# Varying a minibinder against a D-Ala-D-Ala carboxypeptidase

The target is a serine-type D-Ala-D-Ala carboxypeptidase from Cellvibrionales, possibly a single domain of it.

Target sequence: MNTSLFAQLTGQTDTHIVSNATDCPVHKALVEPWCLLAERAAARGIQMRVASGFRSFSRQLMLWNAKANGTRPVLNDRSEAIDVATVDDETLVFAILRWSALPGASRHHWGCDVDVYDAAAVPRDYALRLVPEEYLPGGPFQLLSRWLDESGLMDDGFFRPYAEDRGGVAPELWHLSYRPLADEFASAMNQAQLQSLIENTDIALKDAILDNFHSIYSKFVVLPC

Starting minibinder, 63 residues: MDERLEKLLEASRRAKQSEDFERLIEVWERLAELGEELYGEAAKKFFENELRHVRIRKQAFMR

Predicted structure:
């Protein structure tokens, strides 16, 4: 594996990232396709903004550990916080993985994945949650979701990597990915290298992660067709 | 470009990369003040509108 590519793939470097062109840092080659998508949305009255873009390895590790120790909520499929103290380590690992990637395995490390919302659909001080209810019928972003399904995602550019529930990461209607960039990073992902990275990381629940690593990799890291 | 503006834009870049939302808000408040000083009310309004989106992103991050 090219060590420079592996560092980008796992969020250990930001050499592929620019910070002043969009709401959040993103891959330098995402800027133009993002602006075009946002312009198409604006023509339909949708002010599409980025809530989250690039995330570094160290940042994803902090988020993982915070969920594992209970200082950041772990949500069930009804967007309700679970009591992390009441479940064993293996159960907790899979509960976190439902919505959050292992450090090193987040698609946000690549810089071509964005979480989006519609700023025109909410008041000035709206408390964005990034939960399914916001994007389903009755939620403030139902127009954004419908436009994406019917028009915004109809070309070969942007897509939802977590469009359906296949037993891995839960459906994330807010999560868009840019296929030309994503395909390059996805093809470079390697189970053995990722496992080695985890082994050498001070990560919460490490033993449970490693004991289940093949299953975790196949269900949560490799994106099904 | 004004040297103060360049420094604030670099501070914004660093705060975005680290997801340091408290720092990012502080930087964009200063950008609104400097924008008004250098370019007038329209620039202030632009930076204040962008600050709205920073606050929305902070809420999502806190979840």
């Amino acid at each position: 594996m090219n060590t420079s590519l592996f560092a980008q793939l796992t969020g250990q470097t930001d050499t592929h990232i620019v910070s002043n062109a969009t709401d959040c840092p993103v891959h330098k080659a995402l800027v133009e396709p993002w602006c075009l998508l946002a312009e198409r949305a604006a023509a339909r009255g949708i002010q599409m903004r980025v809530a989250s873009g690039f995330r570094s390895f160290s940042r994803q590790l902090m988020l993982w550990n915070a969920k594992a120790n209970g200082t950041r909520p772990v949500l069930n499929d009804r967007s309700e916080a679970i009591d992390v103290a009441t479940v064993d380590d293996e159960t907790l690992v899979f509960a976190i993985l439902r919505w959050s990637a292992l450090p090193g395995a987040s698609r946000h490390h690549w810089g071509c994945d964005v979480d989006v919302y519609d700023a025109a659909a909410v008041p000035r001080d709206y408390a964005l949650r990034l939960v399914p209810e916001e994007y389903l019928p009755g939620g403030p972003f139902q127009l954004l979701s419908r436009w994406l399904d019917e028009s915004g995602l109809m070309d070969d550019g942007f897509f939802r990597p977590y469009a359906e529930d296949r037993g891995g990461v839960a459906p994330e209607l807010w999560h868009l990915s840019y296929r030309p960039l994503a395909d390059e990073f996805a093809s470079a992902m390697n189970q053995a290298q990722l496992q080695s990275l985890i082994e050498n990381t001070d990560i919460a629940l490490k033993d449970a992660i490693l004991d289940n690593f093949h299953s975790i990799y196949s269900k949560f890291v490799v994106l099904p067709c | 470009m004004d040297e103060r503006l360049e420094k604030l834009l670099e501070a914004s870049r660093r705060a975005k990369q680290s997801e340091d939302f408290e720092r990012l808000i502080e930087v964009w408040e200063r950008l609104a003040e400097l924008g008004e000083e250098l370019y007038g009310e329209a620039a202030k309004k632009f930076f204040e509108n962008e600050l709205r989106h920073v606050r929305i992103r902070k809420q999502a991050f806190m979840r």

The binder sits mainly on its third helix. There, Glu50 and His53 meet target Arg49, Ile56 rests against target Tyr117 and Leu128, and Phe61 lies on target Arg59. The first helix meets the target loop from Ser19 to Pro25, and binder Glu19, just past that helix, forms salt bridges with target Arg55 and Arg59.

All structures and binding changes here are computed, not measured, and reflect how a structure prediction model rates each variant's interface. Each candidate makes replacements in the parent, the best binder so far, and is compared with it.

## The third helix and its neighbours

Q: Binder Ile56 rests against target Tyr117 and Leu128. What does I56V do?

A: It is predicted to destabilize the complex, and the model finds no reliable placement for the binder. Valine is one carbon smaller and probably fills this hydrophobic patch less well.

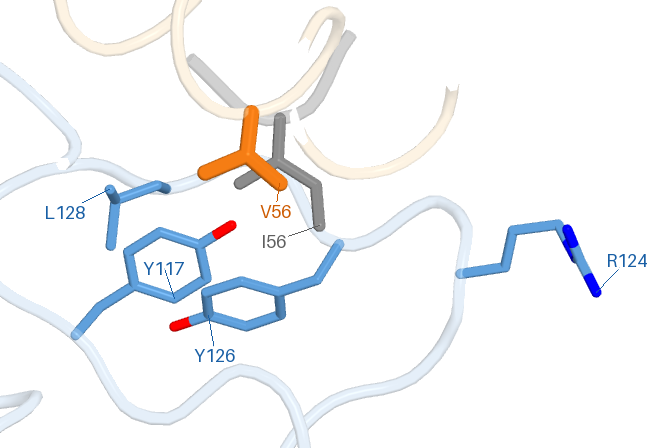
I56V beside target Tyr117 and Leu128, with the old side chain gray, the new one orange and target residues blue. The close-ups each come from a single predicted structure, whose polar contacts are dashed; the text counts only contacts that most of the models share.

Q: Binder Lys45 has no lasting target contact, while Phe61 lies on target Arg59 and hydrogen-bonds through its backbone to target Arg72. How does K45D with F61W fare?

A: Predicted binding is stronger, and this candidate becomes the parent. Neither new residue holds a steady contact, and binder Arg63 stops resting on target Arg129, so the contacts do not explain the gain.

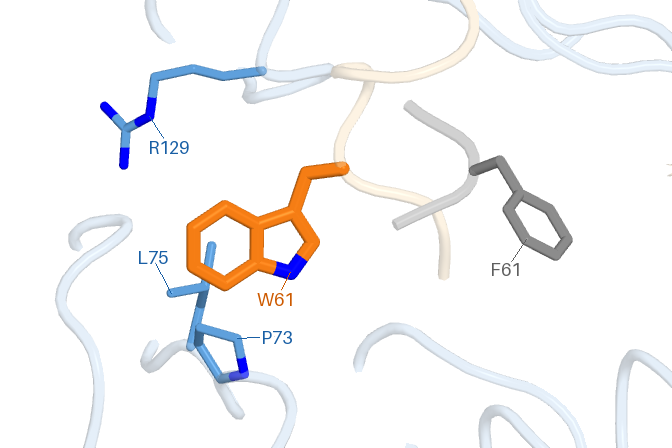
F61W near target Pro73, Leu75 and Arg129, with the old binder laid onto the new pose.

Q: Binder Gln17 now hydrogen-bonds to target Asp14, and Trp61 lacks a steady partner. Binder Arg57 pairs with target Asp23 and touches Ala51, but lies near the target's positive Arg49. What comes of Q17K, R57M and W61Y?

A: The set is predicted to stabilize the complex and is carried forward. Met57 lies against target Cys24, Tyr61 rests on and hydrogen-bonds to target Arg59, and Lys17 only grazes the target. Relief of charge repulsion and the new tyrosine contact may both contribute, though neither is tested alone.

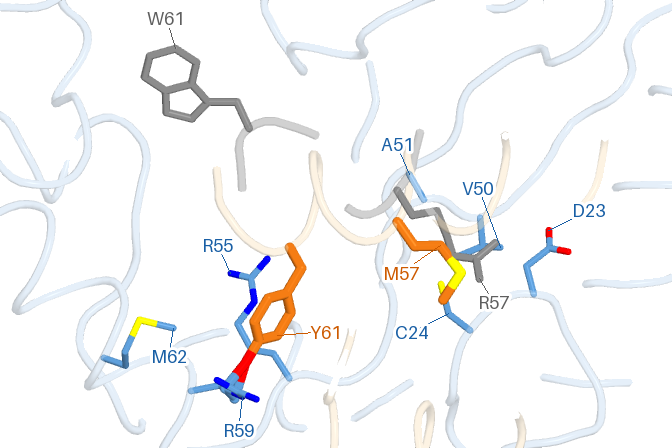
R57M and W61Y with target Asp23, Cys24, Ala51 and Arg59.

## The first helix, its loop and the binder's tail

Q: Binder Lys16 touches target Pro25 and hydrogen-bonds to the backbone of target Asp23. Binder Arg52 does likewise with target Arg124 and Val122, respectively. What is the effect of K16H with R52V?

A: The pair is expected to hurt. His16 and Val52 still touch target Pro25 and Arg124, but both hydrogen bonds disappear. Histidine probably lacks lysine's reach, and valine's side chain has no hydrogen-bond donor.

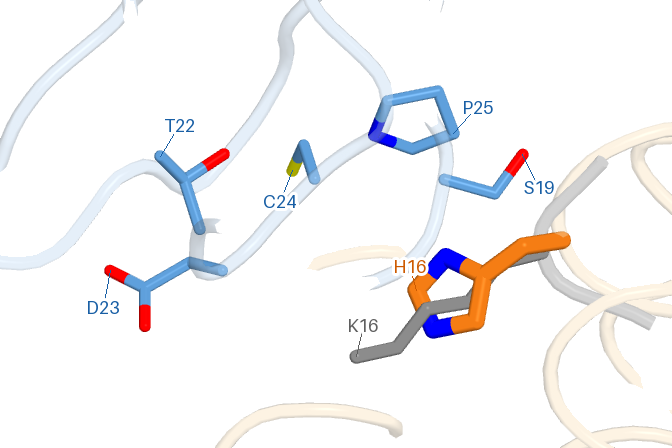
K16H beside target Ser19, Thr22, Asp23 and Pro25.

Q: Binder Arg13 touches target Asn20, Glu19 hydrogen-bonds to target Ser56 beside Arg55 and Arg59, and Tyr61 engages target Arg59. What follows from R13K, E19Q and Y61P?

A: Predicted binding is weaker. Lys13 keeps its contact and Gln19 bonds to the backbone of target Phe54, but Pro61 merely brushes target Arg72, and binder Gln59 loses its contacts. Proline is a plausible cause, since it removes the aromatic ring and can distort the end of the helix.

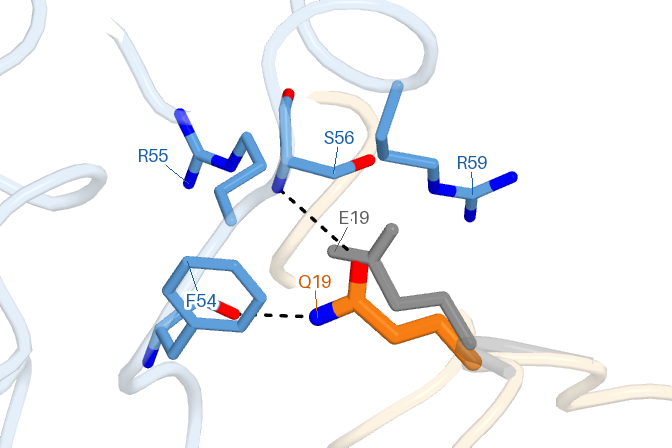
E19Q among target Phe54, Arg55, Ser56 and Arg59.

Q: Binder Gln59 touches target Ala127 and bonds to the backbone of target Leu128, while Ala60 sits against target Ala51. How do Q59V and A60D affect the complex?

A: They are predicted to be highly damaging, leaving no dependable bound arrangement. Aspartate may force a charge into a tight, nonpolar spot, and valine cannot reproduce glutamine's side-chain hydrogen bond.

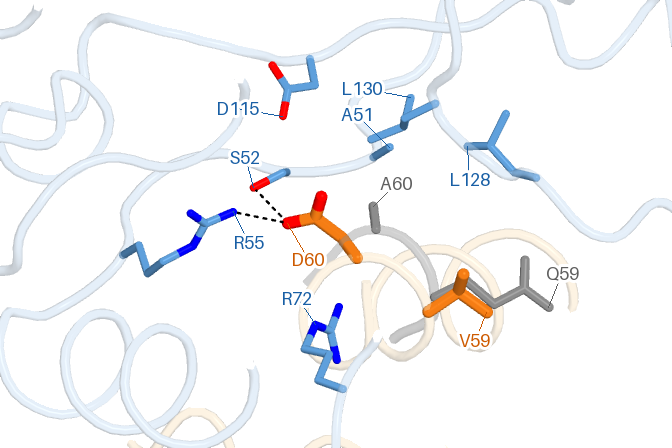
Q59V and A60D near target Ala51, Arg55, Leu128 and Leu130.

Q: Binder Glu19 bonds to target Ser56. His53 nestles among target Asp23, Arg49 and Tyr117, and the terminal Arg63 bonds to target Lys67, Arg129 and Leu130. What about E19V, H53R and R63I?

A: Predicted binding is much weaker, and the binder's position becomes uncertain. Three hydrogen-bonding sites change together, so the loss cannot be assigned to any one of them.

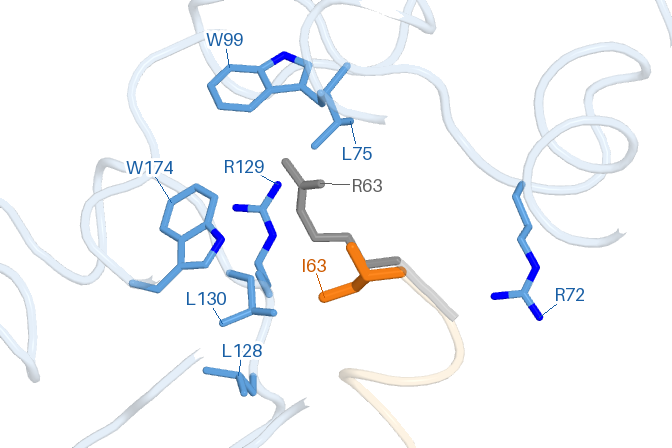
R63I with target Arg72, Leu128, Arg129 and Leu130.

## Around target Arg49, Tyr117 and Leu128

Q: Besides touching target Asp23 and Arg49, binder His53 hydrogen-bonds to target Tyr117 and the backbone of target Val50. What does H53D do alone?

A: It is predicted to destabilize the complex severely, and no clear binding mode emerges. A negative charge might seem suited to target Arg49, but the site probably depends on the shape and hydrogen bonding of the histidine ring.

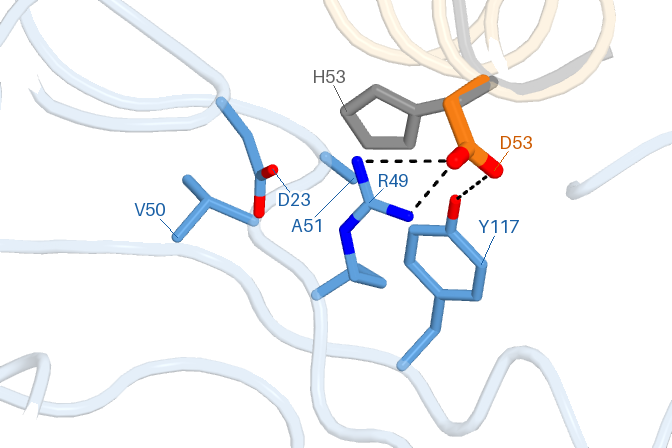
H53D beside target Asp23, Arg49, Val50 and Tyr117.

Q: Binder His53 bonds to target Tyr117, Gln59 to the backbone of target Leu128, and Arg63 to that of target Arg129 and Leu130. How does the candidate with H53L, Q59M and R63T compare?

A: These replacements are expected to hurt greatly, and the model cannot place the binder with confidence. Leucine and methionine offer bulk without the polar groups they replace, which suggests that filling space is not enough here.

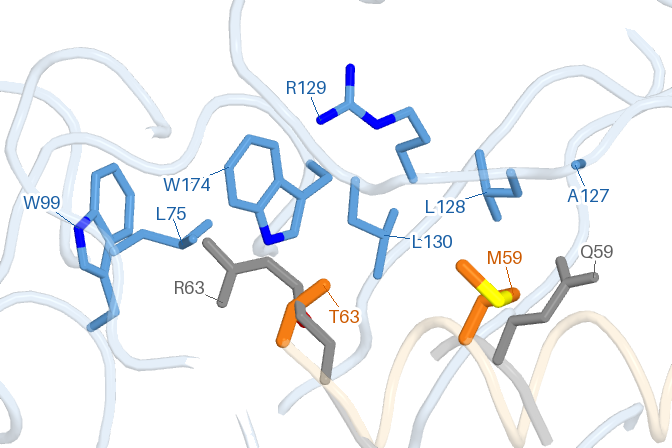
Q59M and R63T along target Ala127, Leu128, Arg129 and Leu130.

Q: Elsewhere on the interface, binder Lys16 bonds to the backbone of target Asp23, Glu19 to target Ser56, and Tyr61 to target Arg59. What happens with K16Y, E19D and Y61V?

A: Predicted binding falls sharply, with no trustworthy pose to inspect. Losing lysine's flexible donor, shortening the acid and removing the aromatic ring may loosen several attachments at once.

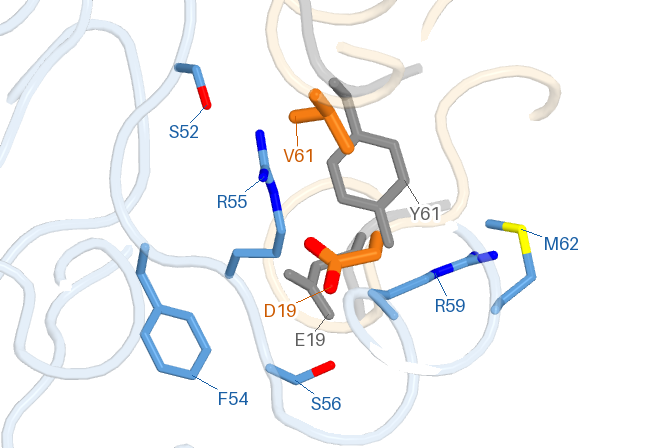
E19D and Y61V near target Arg55, Ser56 and Arg59, with the candidate laid onto the parent's pose.

Q: Binder Gln59 lies against target Ala127 and bonds to the backbone of target Leu128. What does Q59W change?

A: It is predicted to be damaging. Trp59 keeps the hydrogen bond but leans on target Arg129 instead of Ala127. The large, rigid ring may fit this loop less comfortably than glutamine does.

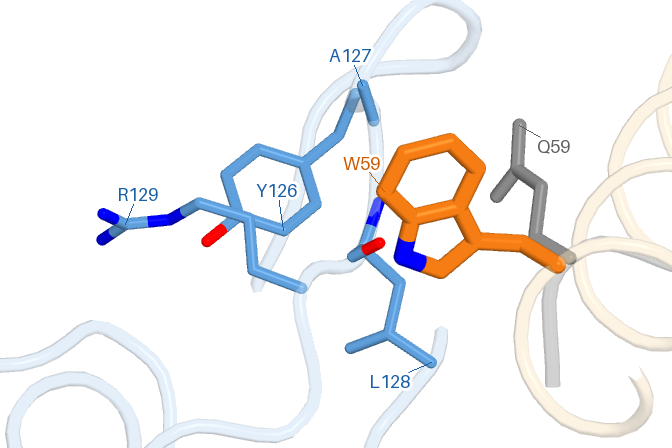
Q59W beside target Ala127, Leu128 and Arg129.

Q: Binder Glu50 forms a salt bridge with target Arg49, Arg52 bonds to the backbone of target Val122, and His53 bonds to target Val50 and Tyr117. Where do E50Q, R52M and H53R lead?

A: They are predicted to destabilize the complex greatly. Gln50 loses the salt bridge, Met52 touches target Ala119 and Arg124 without hydrogen bonding, and Arg53 gives up histidine's bonds while sitting against target Arg49. Adding a positive charge there while removing a negative one probably compounds the loss.

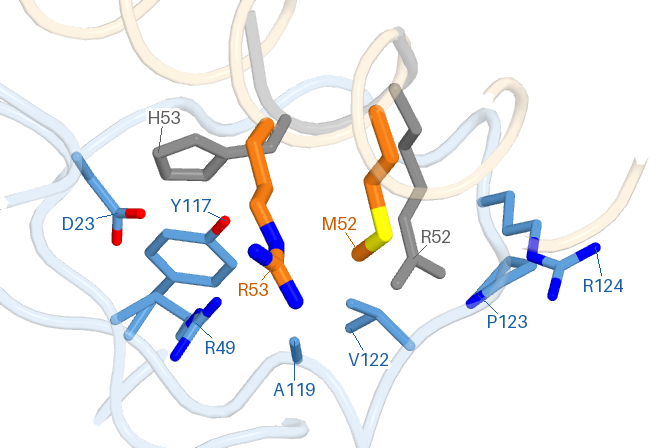
R52M and H53R with target Arg49, Tyr117, Ala119 and Arg124.

Q: With binder His53 lodged among target Asp23, Arg49 and Tyr117, how does the single replacement H53K fare?

A: Predicted binding is far weaker, and the binder has no well-defined position. Lysine may be repelled by target Arg49, but since aspartate also fares badly, loss of the ring's fit is the likelier shared cause.

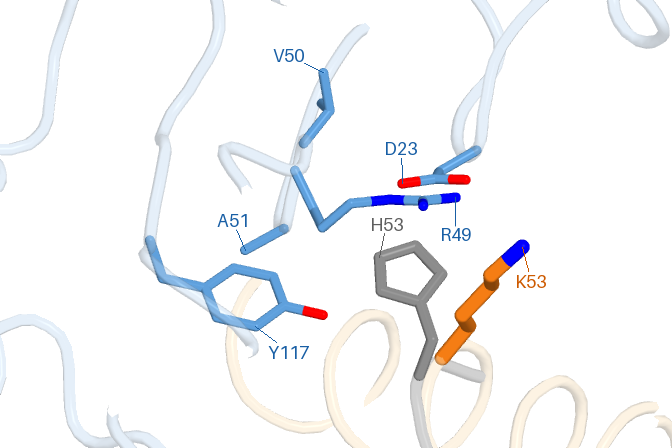
H53K among target Asp23, Arg49, Val50 and Tyr117.

## Around target Phe54, Arg59 and Arg124

Q: Binder Glu19 lies against target Arg55 and Arg59 and hydrogen-bonds to target Ser56. What does E19Q do by itself?

A: It is predicted to be advantageous and joins the parent. Gln19 bonds to the backbone of target Phe54, while binder Lys17 and Met57 gain contacts with target Ser19 and Ala51, respectively. Unlike glutamate, an amide can donate a hydrogen bond to a backbone carbonyl, which may explain the gain. The earlier loss with E19Q therefore probably comes from R13K or Y61P.

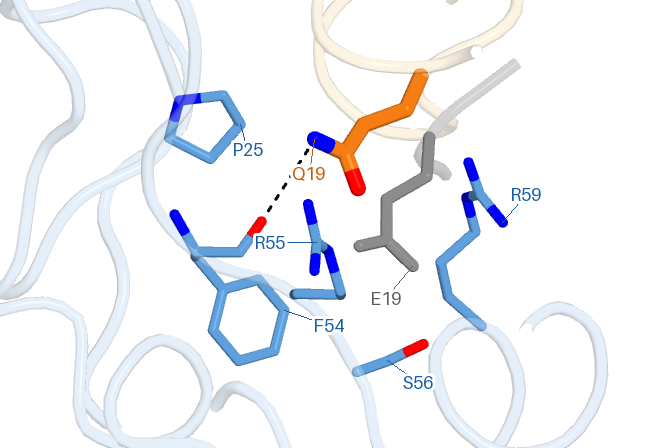
E19Q with target Pro25, Phe54, Arg55 and Ser56.

Q: Binder Glu29 and Arg55 make no consistent target contact, while Tyr61 rests on target Arg59 and bonds to it through its own backbone. What results from E29Q, R55P and Y61W?

A: The combination is expected to hurt badly. Trp61 keeps both contacts, but binder Gln19 loses its bond to target Phe54, and binder Asp45 and Glu48 lose contacts with target Arg124. A proline within the third helix likely disturbs the whole binding face, even without touching the target.

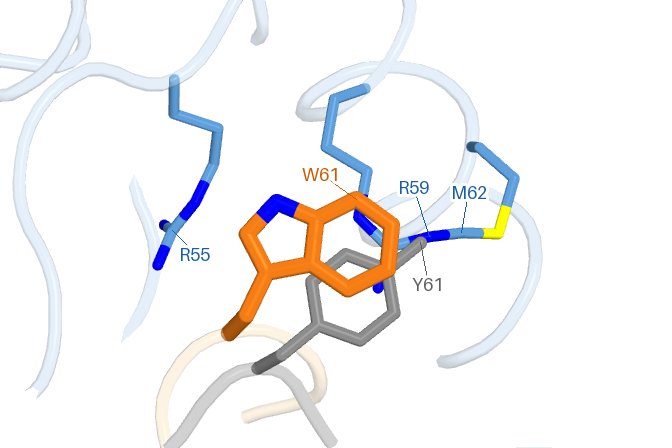
Y61W beside target Arg55, Arg59 and Met62.

Q: Binder Arg13 touches target Asn20, Lys17 touches target Ser19, and Met62 rests on target Arg72 and bonds to it through its own backbone. What is the effect of R13H, K17Q and M62E?

A: They are predicted to be tolerated, with essentially no change, and the parent stays. All three new residues keep the old contacts, suggesting that these positions accept some variety.

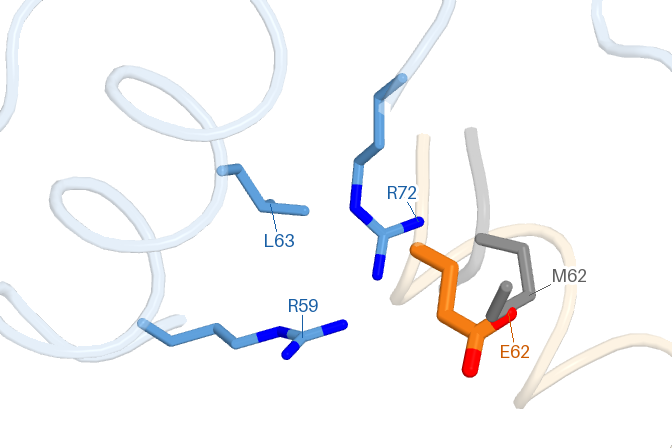
M62E near target Arg59, Leu63 and Arg72.

Q: Binder Phe21 has no regular target partner, Arg52 touches target Arg124 and bonds to the backbone of target Ala119 and Val122, and Tyr61 rests on target Arg59. How do F21Y, R52Q and Y61W fare?

A: They are expected to help, and all are kept. Gln52 bonds to the backbone of target Arg124 and Tyr126, and binder Asn49 gains a hydrogen bond to target Arg124. Tyr21 just skims target Pro25, and Trp61 preserves tyrosine's contacts. The rearranged bonds around position 52 are a plausible reason, although no candidate isolates R52Q.

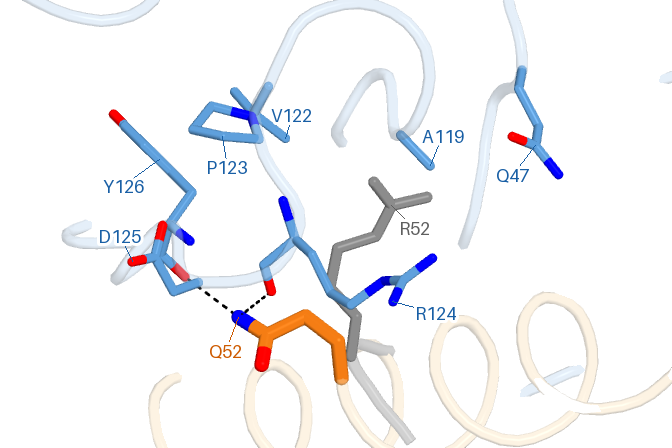
R52Q with target Ala119, Val122, Arg124 and Tyr126.

## The whole interface

This last candidate is the best overall, with far stronger predicted binding than the start. It carries Q17K, E19Q, F21Y, K45D, R52Q, R57M and F61W.

Final sequence: MDERLEKLLEASRRAKKSQDYERLIEVWERLAELGEELYGEAAKDFFENELQHVRIMKQAWMR

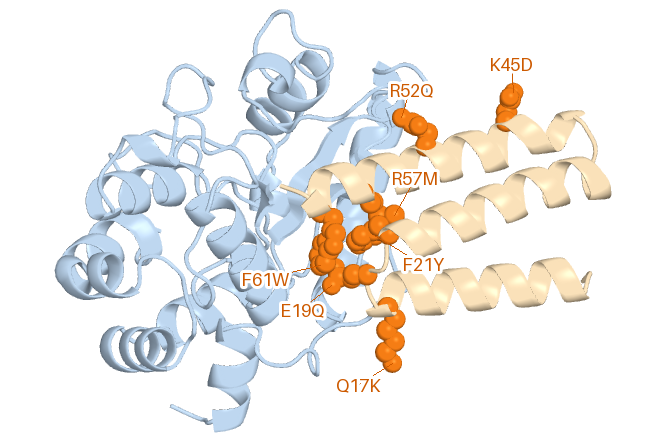
The final complex, with the target pale blue, the binder pale orange and side chains that differ from the start as orange spheres.

The predictions favor an unbroken third helix carrying His53 against target Arg49 and Tyr117, Ile56 against target Tyr117 and Leu128, and Gln59 along the backbone of target Leu128. They also favor a neutral amide at binder position 19, within reach of target Phe54. Single replacements support each of these four side chains.

Evidence from combined replacements is less direct. It favors a hydrogen-bond donor at binder position 52, lysine at 16, uncharged methionine at 57, a small residue at 60 and an aromatic ring at 61. The best model also pairs binder Asp45 and Glu50 with target Arg124 and Arg49, and keeps binder Arg63 on the backbone of target Arg129 and Leu130. Binder positions 13, 17 and 62 appear more permissive.

Above all, the predictions argue against replacing His53. They also disfavor shrinking Ile56 or putting tryptophan at 59, and probably a charge at 60 or proline in the third helix.